An exposed patch of aromatic rings bordered by lysines and arginines poses a mixed chemical problem: a binder has to cover nonpolar surface while accommodating the charges around it. Here that patch belonged to a cold-shock domain (CSD) protein from Rhodospirillales, and the binder was a nanobody. All structures and outcomes below were computed, and remain plausible predictions untested by experiment.

Target sequence: MSDYQGDGGDVREVRGKIKWFRADKGYGFVTPADGSSDVFLHISALKDAGLQDAPEGSSIHCEVGQGRKGIQVLRIISLDTSTATARPPRRPSMPPRMSDH

Starting nanobody: QVQLVETGGGSVQAGDSLTLSCAASERISSSPYLGWYRQVPGKEREPVAALFIGYGYTNYADSVEGRFTISRDNAKNTMYLRMSSLKPEDTAVYYCAADVVEDSSRPKEYWGQGTQVTVSS

Folding the sequences together gives this model.
Amino acid sequence: MSDYQGDGGDVREVRGKIKWFRADKGYGFVTPADGSSDVFLHISALKDAGLQDAPEGSSIHCEVGQGRKGIQVLRIISLDTSTATARPPRRPSMPPRMSDH
Amino acid sequence: QVQLVETGGGSVQAGDSLTLSCAASERISSSPYLGWYRQVPGKEREPVAALFIGYGYTNYADSVEGRFTISRDNAKNTMYLRMSSLKPEDTAVYYCAADVVEDSSRPKEYWGQGTQVTVSS
């Protein structure tokens, strides 16, 4: 739904980590790896990339642009959740499922 | 410390319009998030509408999209929820909420006390 076009401003690529994201509120922030200011992340950018959440600590590669209040994510290029900070798997202690075939 | 106070609730008929207000005791222009929620007794509080100040986004629950509009008046430090084409299923206690940036890694969440909206068929 957002139509923001950063025509007069620079669009740049940023690599960083998800600082936090509240899927219930639809927003959070990215901490860029280069130490620049946190970047606002709205759930629409996640949905456009086929995602529903952005777990804290996930690695993100995105395009960003200047908004009125600050830098915001325009498009997610990739999200790697393997680096997310720990959330214990909720999985029960079912009889072991052997991973061999 | 921020206090939020909802006003404008009341009893109306199906099809009517009603506007809720949420006044903040301190400036909320630095807030990244303003929201309206509602709660029906026996159910969890659910999001209704959200406004992301200065970023150009609004979100609405599917059940209210096209009928409700969230807005704010920065000069009055007040957020609004305009509700049109009201239905009996919109009956609930409505809460406003704001996230306020502090010197921590996460914004602090503040809630109002709620205002009742009752829609009769």
């Amino acid at each position: 739904m957002s139509d923001y076009q950063g025509d007069g401003g620079d669009v740049r690529e940023v690599r960083g980590k998800i600082k936090w994201f509240r899927a219930d509120k639809g927003y959070g922030f990215v901490t860029p790896a280069d130490g620049s200011s946190d970047v606002f992340l709205h759930i629409s950018a996640l949905k456009d990339a086929g995602l529903q959440d952005a777990p804290e600590g996930s690695s993100i590669h995105c395009e960003v642009g200047q908004g009125r209040k600050g830098i915001q994510v325009l498009r997610i290029i990739s999200l790697d959740t393997s680096t997310a900070t720990a959330r214990p798997p909720r999985r029960p202690s079912m009889p072991p499922r052997m991973s061999d075939h | 410390q921020v206090q939020l106070v909802e006003t404008g609730g009341g009893s109306v008929q199906a099809g009517d319009s009603l506007t809720l207000s949420c006044a903040a005791s301190e400036r909320i222009s630095s807030s990244p998030y303003l929201g309206w929620y509602r709660q029906v007794p026996g159910k969890e509080r659910e999001p209704v509408a959200a406004l992301f100040i200065g970023y150009g986004y609004t979100n609405y629950a599917d059940s209210v999209e096209g009928r409700f509009t969230i807005s704010r008046d920065n000069a009055k430090n007040t957020m609004y929820l305009r509700m049109s084409s009201l239905k009996p299923e919109d009956t609930a206690v409505y809460y406003c909420a704001a996230d306020v940036v502090e010197d921590s890694s996460r914004p602090k969440e503040y809630w109002g006390q709620g205002t009742q909206v009752t829609v009769s068929s």

Residues were numbered sequentially along each chain, without an antibody scheme. In the starting model, the nanobody's CDR1 loop lay against target Lys25, Tyr27 and Lys69. CDR2 covered target Phe40, His42 and Gln72, while CDR3 reached target Trp20, Lys25 and Glu56. A script chose the mutations, and each trial was compared with the working design, the best sequence up to that point.

Trial 1 combined Ser31Trp, Ser105Gln and Pro107Val. The serine backbones had hydrogen-bonded to target Lys69 and Trp20 respectively, and the proline had rested on that tryptophan. Computed binding went down sharply, and no reliable pose emerged. Although backbone bonds need no particular side chain, added bulk and the loss of proline may have reshaped the loops presenting them.

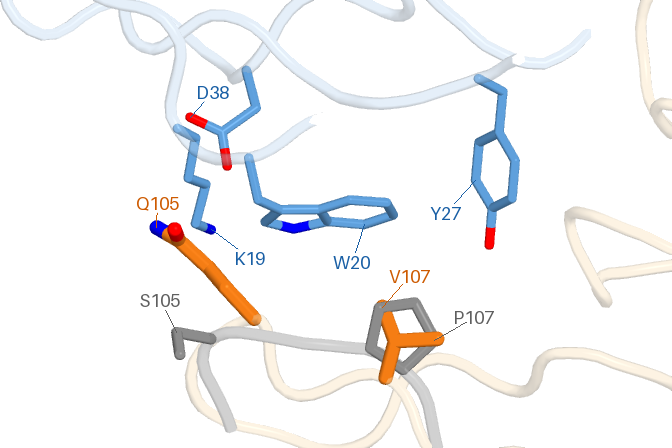
Ser105Gln and Pro107Val overlaid on the earlier pose, with old side chains gray, new ones orange, and target Lys19, Trp20, Tyr27 and Asp38 blue. These views use one predicted model apiece and draw its polar contacts as dashes; the text goes by what most predictions agree on, which may be fewer bonds.

Trial 2 made Tyr33Phe, Phe52Tyr and Tyr55Asp, changing rings that together had covered a stretch including target Lys25, Tyr27, Phe40 and His42. The set was predicted to be severely damaging. The nanobody could not be placed confidently; one plausible cost was putting a carboxylate beside nonpolar target Phe40.

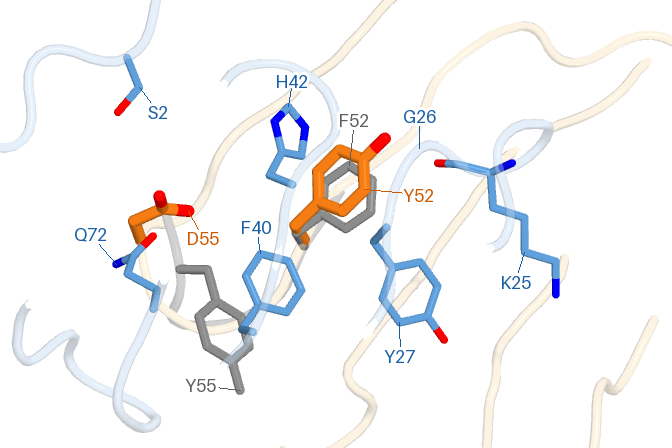
Phe52Tyr and Tyr55Asp on the earlier pose, near target Tyr27, Phe40, His42 and Gln72.

In trial 3, Tyr33Leu replaced a ring lying against target Lys25 and Tyr27, and Arg106Asn replaced an arginine that touched target Trp20 and paired with Glu56. The mutations were predicted to be tolerated, with no real gain, and were not kept. Both new residues preserved the packing, but the salt bridge disappeared. In a shifted pose, CDR3 gained backbone bonds to target Lys19 and Trp20, perhaps offsetting that loss and reduced CDR2 contact.

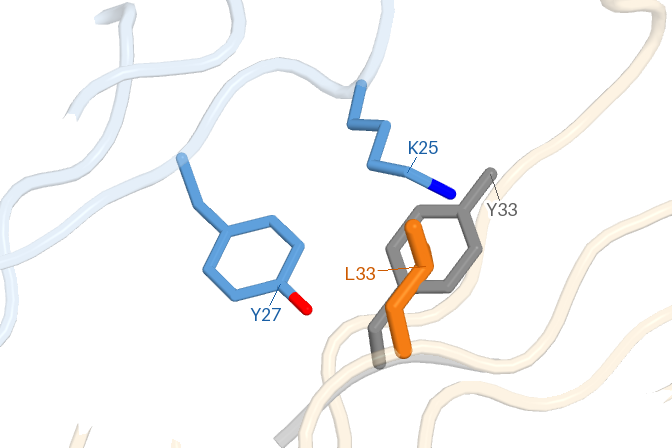
Tyr33Leu beside target Lys25 and Tyr27.

Trial 4 paired Ser30Leu with Tyr55Ala. The serine backbone had bonded to target Lys69, and the tyrosine had leaned on target Phe40, Lys69 and Gln72. The modelled interaction became much weaker, with no dependable geometry. Alanine probably left the ring's space unfilled, although the leucine could also have contributed.

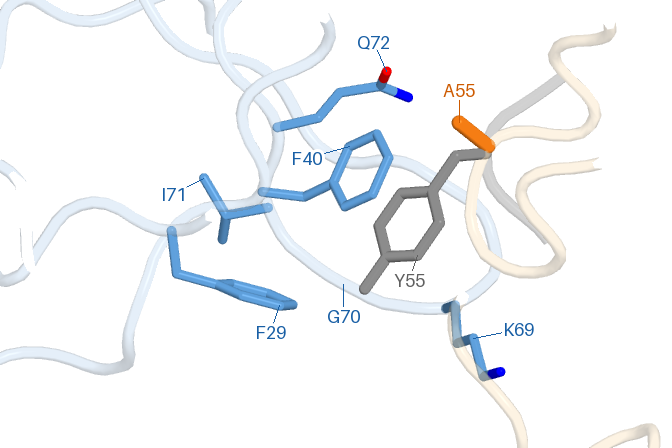
Tyr55Ala on the earlier pose, with target Phe40, Lys69 and Gln72.

Trial 5 introduced Tyr33Phe, at the contact with target Lys25 and Tyr27, and Gly56Asn, where there had been no steady partner. This variant was inferior by the score. Binder Phe33 retained only the lysine contact, and Asn56 merely grazed target Arg68. Binder Ser104 gained contacts, but Ser29 and Gly54 lost their backbone bonds to target Lys69. Either the missing hydroxyl or a less flexible CDR2 turn might have been responsible.

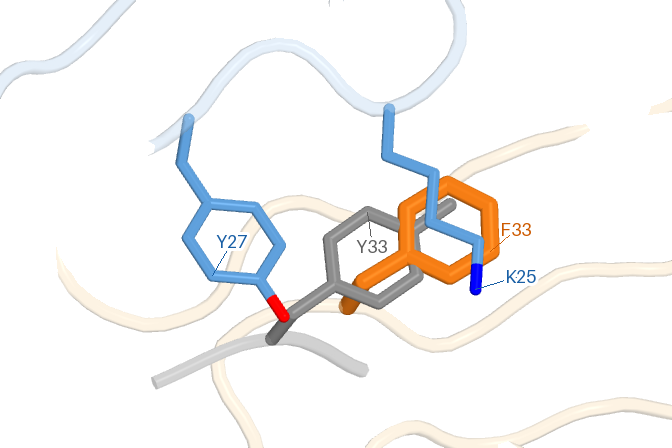
Tyr33Phe with target Lys25 and Tyr27.

Trial 6 brought in Ser30Tyr and Pro107Tyr, where the serine backbone had bonded to target Lys69 and the proline had met target Trp20. The pair was expected to reduce affinity greatly. No trustworthy arrangement was found, possibly because large rings crowded loops that ran close to the target.

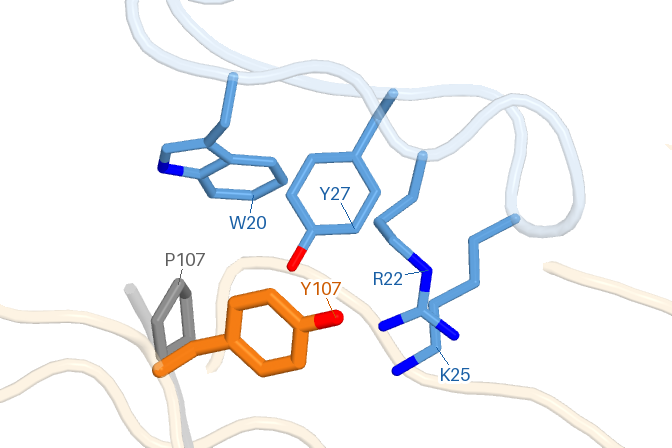
Pro107Tyr on the earlier pose, among target Trp20, Arg22, Lys25 and Tyr27.

Trial 7 altered adjacent CDR2 residues through Ile53Val, Gly54Gln and Tyr55Phe. The isoleucine had brushed target Lys69, the glycine had bonded to its backbone, and the tyrosine had packed against it and target Phe40 and Gln72. Computed binding fell steeply, leaving the pose uncertain. Glycine permits backbone angles that other residues resist, so its replacement may have strained the turn.

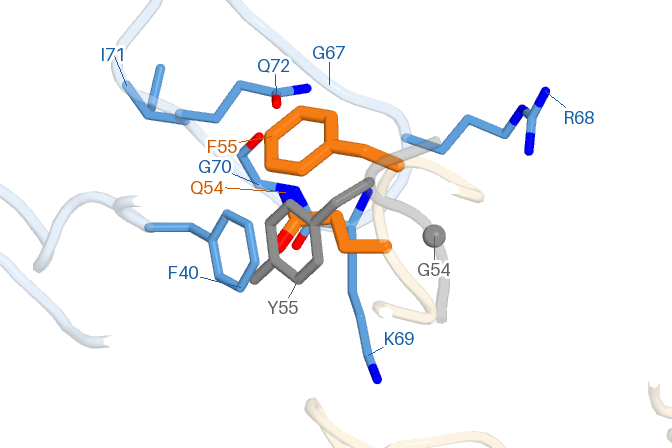
Gly54Gln and Tyr55Phe on the earlier pose, near target Phe40, Lys69, Gly70 and Gln72.

Tyr55Phe returned in trial 8, alongside Asp99Asn and Ser105Gly. The aspartate had formed a salt bridge with target Lys25 and a hydrogen bond with Tyr27, while the serine backbone had bonded to target Trp20. By the score, the result was far inferior, and its contacts could not be assigned. Neutralizing the aspartate was a reasonable suspect, though its effect was not isolated.

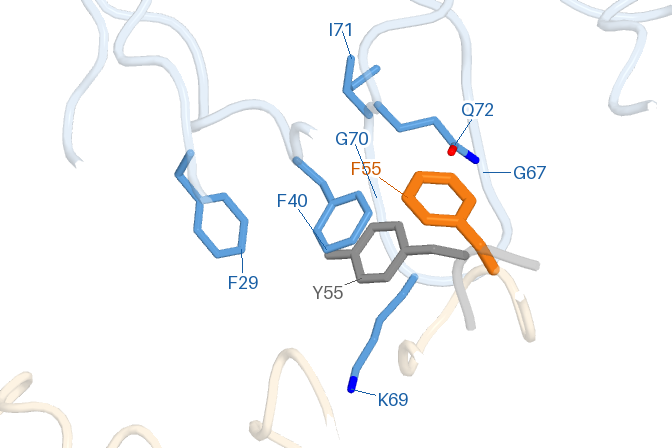
Tyr55Phe on the earlier pose, beside target Phe40, Lys69 and Gln72.

Trial 9 applied Phe52Tyr, Gly54Asn and Tyr55Leu. Both original rings had contacted target Phe40, and the glycine had bonded to the backbone of target Lys69. A large reduction in affinity was expected, and the model settled on no convincing pose. CDR2 may have lost its turn shape and its aromatic fit together.

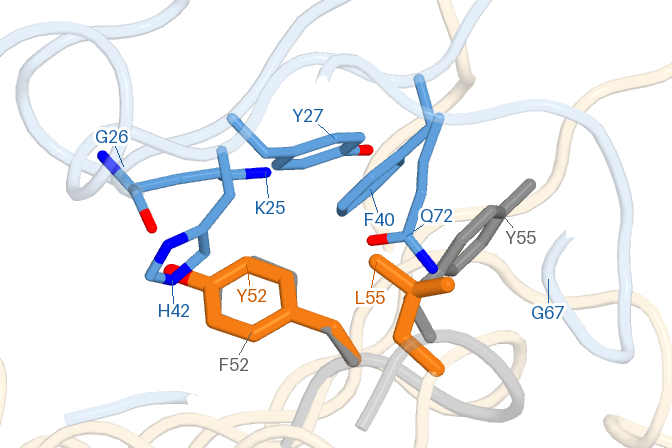
Phe52Tyr and Tyr55Leu on the earlier pose, with target Tyr27, Phe40, His42 and Gln72.

Trial 10 joined Tyr33Val to Tyr57His. The first tyrosine had touched target Lys25 and Tyr27; the second had lain on target Phe40 and His42 and hydrogen-bonded to Gln72. The modelled interaction got stronger, and this became the working design. Binder Val33 still met target Tyr27, while binder His57 hydrogen-bonded to both target His42 and Gln72.

The pose also shifted. Binder Tyr55 and Asp103 gained backbone bonds to target Gln72 and Lys19 respectively, and binder Val101 reached target Tyr27, although binder Ser29 lost its bond to target Lys69. Smaller side chains may have let the loops settle differently, with histidine's ring nitrogens suiting the polar edge of the patch. Neither mutation could be credited alone.

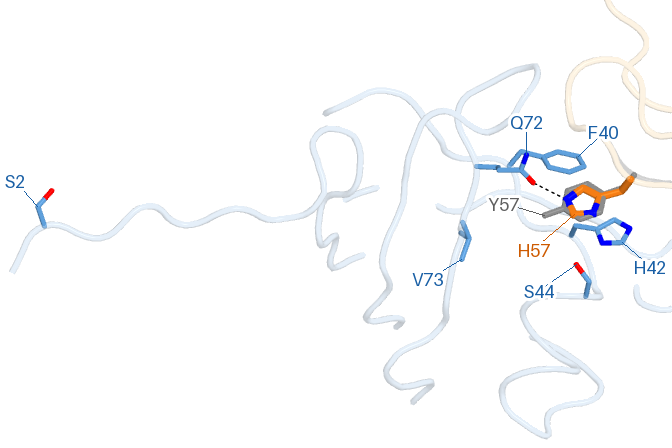
Tyr57His among target Phe40, His42, Ser44 and Gln72.

On that background, trial 11 tested Phe52His, Ser104Ile and Pro107Ile. The phenylalanine had contacted target Gly26, Tyr27, Phe40 and His42. The serine had bonded through its backbone to target Trp20 and nestled against Phe29 and Asp38, and the proline had touched target Trp20 and Lys25. The combination was predicted to be highly damaging and gave no reliable placement. A polar ring among aromatics, or branched side chains crowding CDR3, could have explained this.

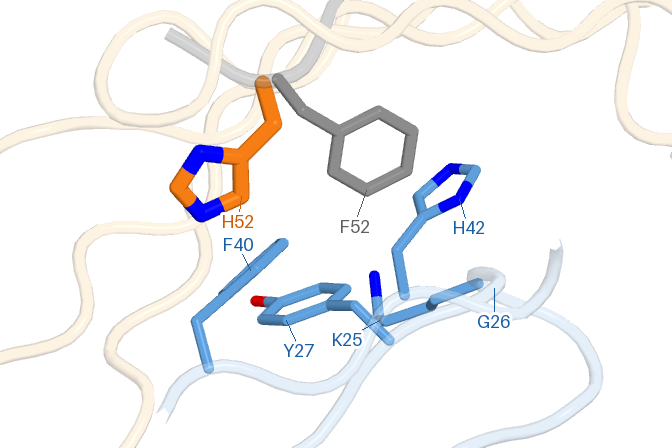
Phe52His on the earlier pose, near target Gly26, Tyr27, Phe40 and His42.

Trial 12 comprised Pro32Ile, Val33Ala and Glu102Arg. The proline and valine had both rested on target Tyr27, whereas the glutamate had no consistent partner. These mutations were predicted to be advantageous, and all were carried forward. Binder Ile32 spanned target Tyr27, Phe29 and Phe40, and the alanine kept its tyrosine contact, though binder Phe52 no longer met target Gly26. Broader nonpolar coverage by isoleucine seemed the likeliest benefit, but was not tested separately. Binder Arg102 found no steady partner either, so contacts could not explain any part it played.

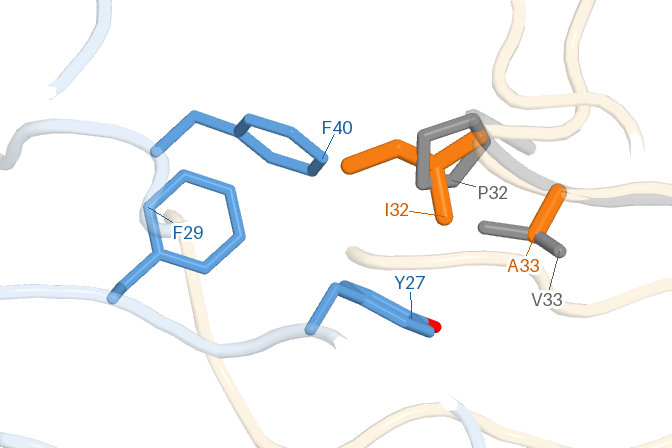
Pro32Ile and Val33Ala by target Tyr27, Phe29 and Phe40, with the old binder laid onto the new pose.

In trial 13, Phe52Tyr added a hydroxyl to the ring touching target Tyr27, Phe40 and His42, and Asp99Ile replaced the acid bonded to target Lys25 and Tyr27. Computed binding dropped far below that of the working design, with no credible pose. Isoleucine could not reproduce the acid's polar bonds, and the hydroxyl may have lacked room.

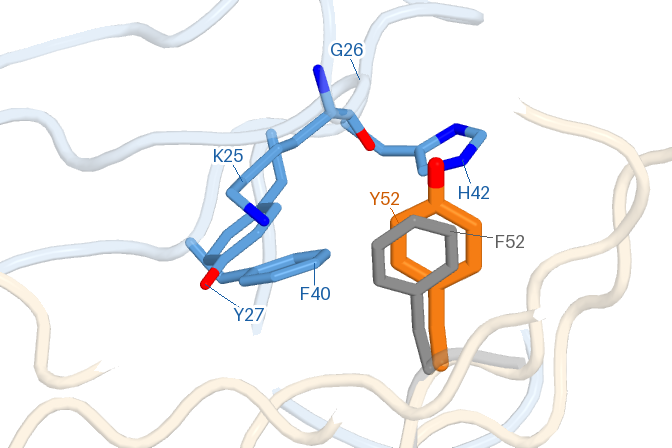
Phe52Tyr on the earlier pose, beside target Tyr27, Phe40 and His42.

Trial 14 made Arg106His and Glu109Tyr. The arginine had lain on target Trp20 and paired with Glu56, albeit near the like charge of target Arg87. The glutamate had formed salt bridges with target Arg22 and Lys25. The variant was markedly inferior by the score, and its geometry was unresolved. Since losing the arginine had been tolerated in trial 3, suspicion fell more on losing the glutamate, although the backgrounds differed.

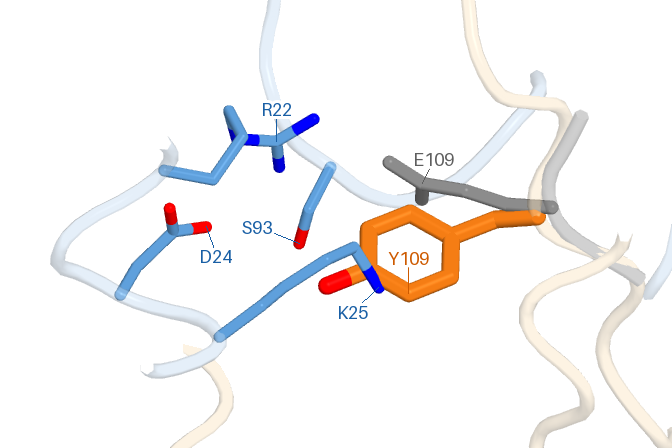
Glu109Tyr on the earlier pose, near target Arg22, Asp24 and Lys25.

Trial 15 combined Ile32Leu, Tyr55Ser and Asp99Asn. The isoleucine had covered target Tyr27, Phe29 and Phe40, the tyrosine had met target Phe40, Gly70 and Gln72, and the aspartate had held target Lys25 and Tyr27. The modelled interaction weakened greatly, and no pose could be trusted. Giving up both a ring and a charge probably mattered, and the effect of leucine's different branching could not be separated out.

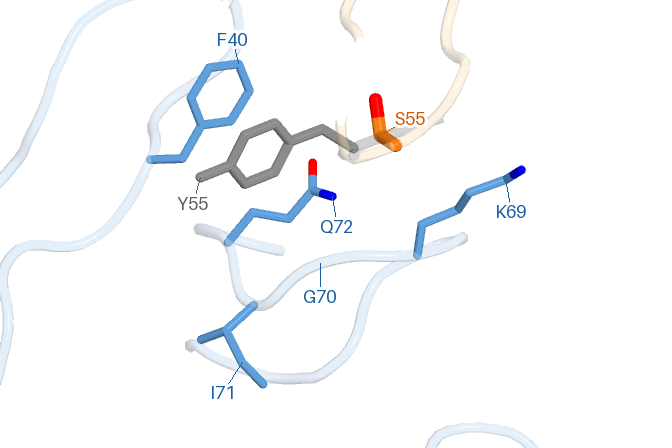
Tyr55Ser on the earlier pose, with target Phe40, Gly70 and Gln72.

Trial 16 introduced His57Leu, Ser105Tyr and Glu109Gln. The histidine had bonded to target His42 and Gln72, the serine backbone to target Trp20, and the glutamate to target Arg22 and Lys25. Together they were expected to reduce affinity severely. The new contacts were uncertain, but leucine's side chain cannot hydrogen-bond and glutamine is uncharged, which suggested lost polar pairing on both sides of the patch.

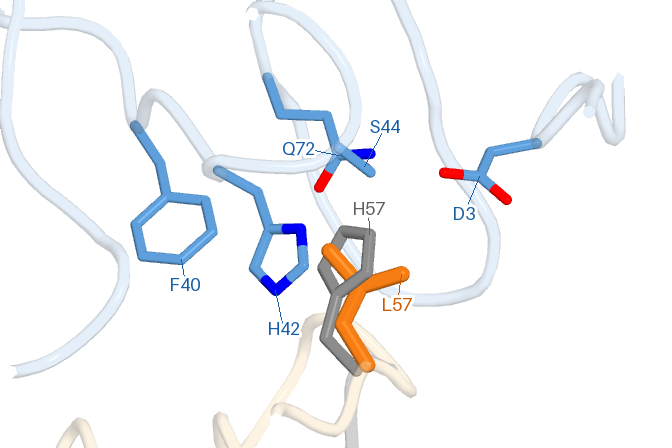
His57Leu with target Phe40, His42, Ser44 and Gln72.

Trial 17 shortened side chains through Ile32Val, Ser104Ala and Glu109Asp. The isoleucine had reached target Tyr27, Phe29 and Phe40; the serine, target Trp20, Phe29 and Asp38; and the glutamate, target Arg22 and Lys25. Computed binding went down by a wide margin. In a shifted pose, valine missed target Phe40, alanine only skimmed the surface, and aspartate paired with target Lys25 alone. Binder Tyr55 also stopped packing against target Gln72. Reach apparently mattered even where chemical character was conserved.

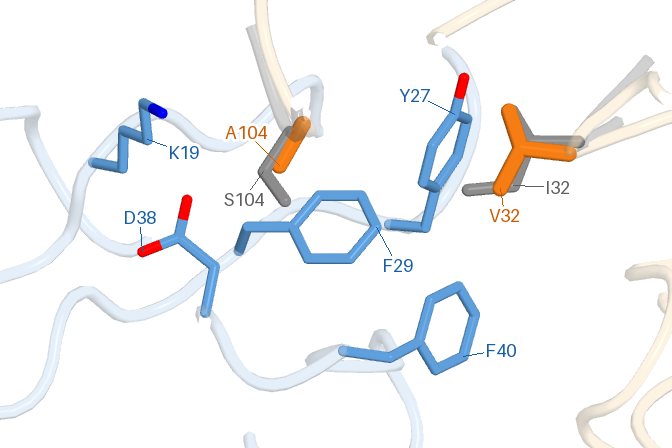
Ile32Val and Ser104Ala with target Lys19, Tyr27, Phe29, Asp38 and Phe40.

Trial 18 paired Tyr55Leu, at the contact with target Phe40, Gly70 and Gln72, with Asp99Met, opposite target Lys25 and Tyr27. The pair was predicted to be very damaging, and no well-defined complex resulted. Nonpolar bulk was presumably a poor substitute for a flat ring, a negative charge, or both.

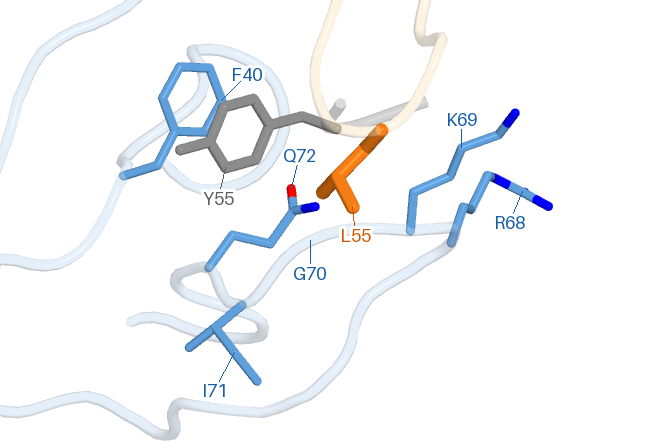
Tyr55Leu on the earlier pose, beside target Phe40, Gly70 and Gln72.

The best design overall came from trial 12 and carried Pro32Ile, Tyr33Ala, Tyr57His and Glu102Arg relative to the start. It was far superior to the starting nanobody by the score, and its interface was predicted with moderate confidence.

Final sequence: QVQLVETGGGSVQAGDSLTLSCAASERISSSIALGWYRQVPGKEREPVAALFIGYGHTNYADSVEGRFTISRDNAKNTMYLRMSSLKPEDTAVYYCAADVVRDSSRPKEYWGQGTQVTVSS

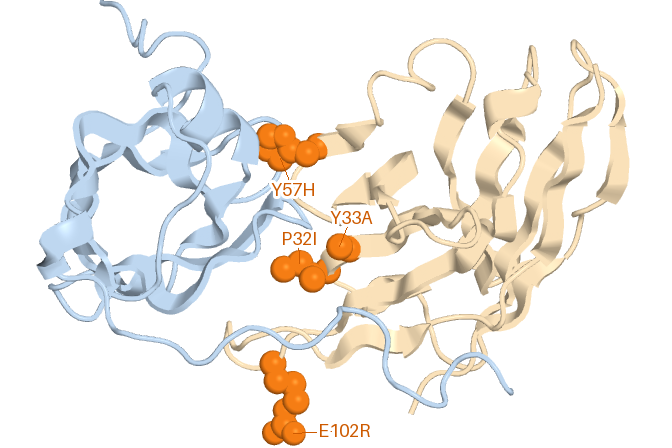
The final complex, with the target pale blue, the binder pale orange and side chains differing from the start as orange spheres.

Against this target, the predictions favored nonpolar coverage of its Tyr27, Phe29 and Phe40, supplied by binder Ile32, Phe52 and Tyr55, with a small residue at binder position 33. Around that core they favored matched polar groups: binder His57 facing target His42 and Gln72, binder Asp99 facing target Lys25 and Tyr27, and binder Glu109 long enough to reach both target Arg22 and Lys25. They also favored keeping compact loop residues, namely binder Gly54 against the target backbone and binder Ser104, Ser105 and Pro107 around target Trp20.

The changes to avoid, on these predictions, were neutralizing those acids, replacing the rings at binder positions 52 and 55, crowding the loops, and shortening side chains that bridged several target residues, as at binder positions 32 and 109. Because every trial changed more than one residue, each of these preferences remained an inference from combinations.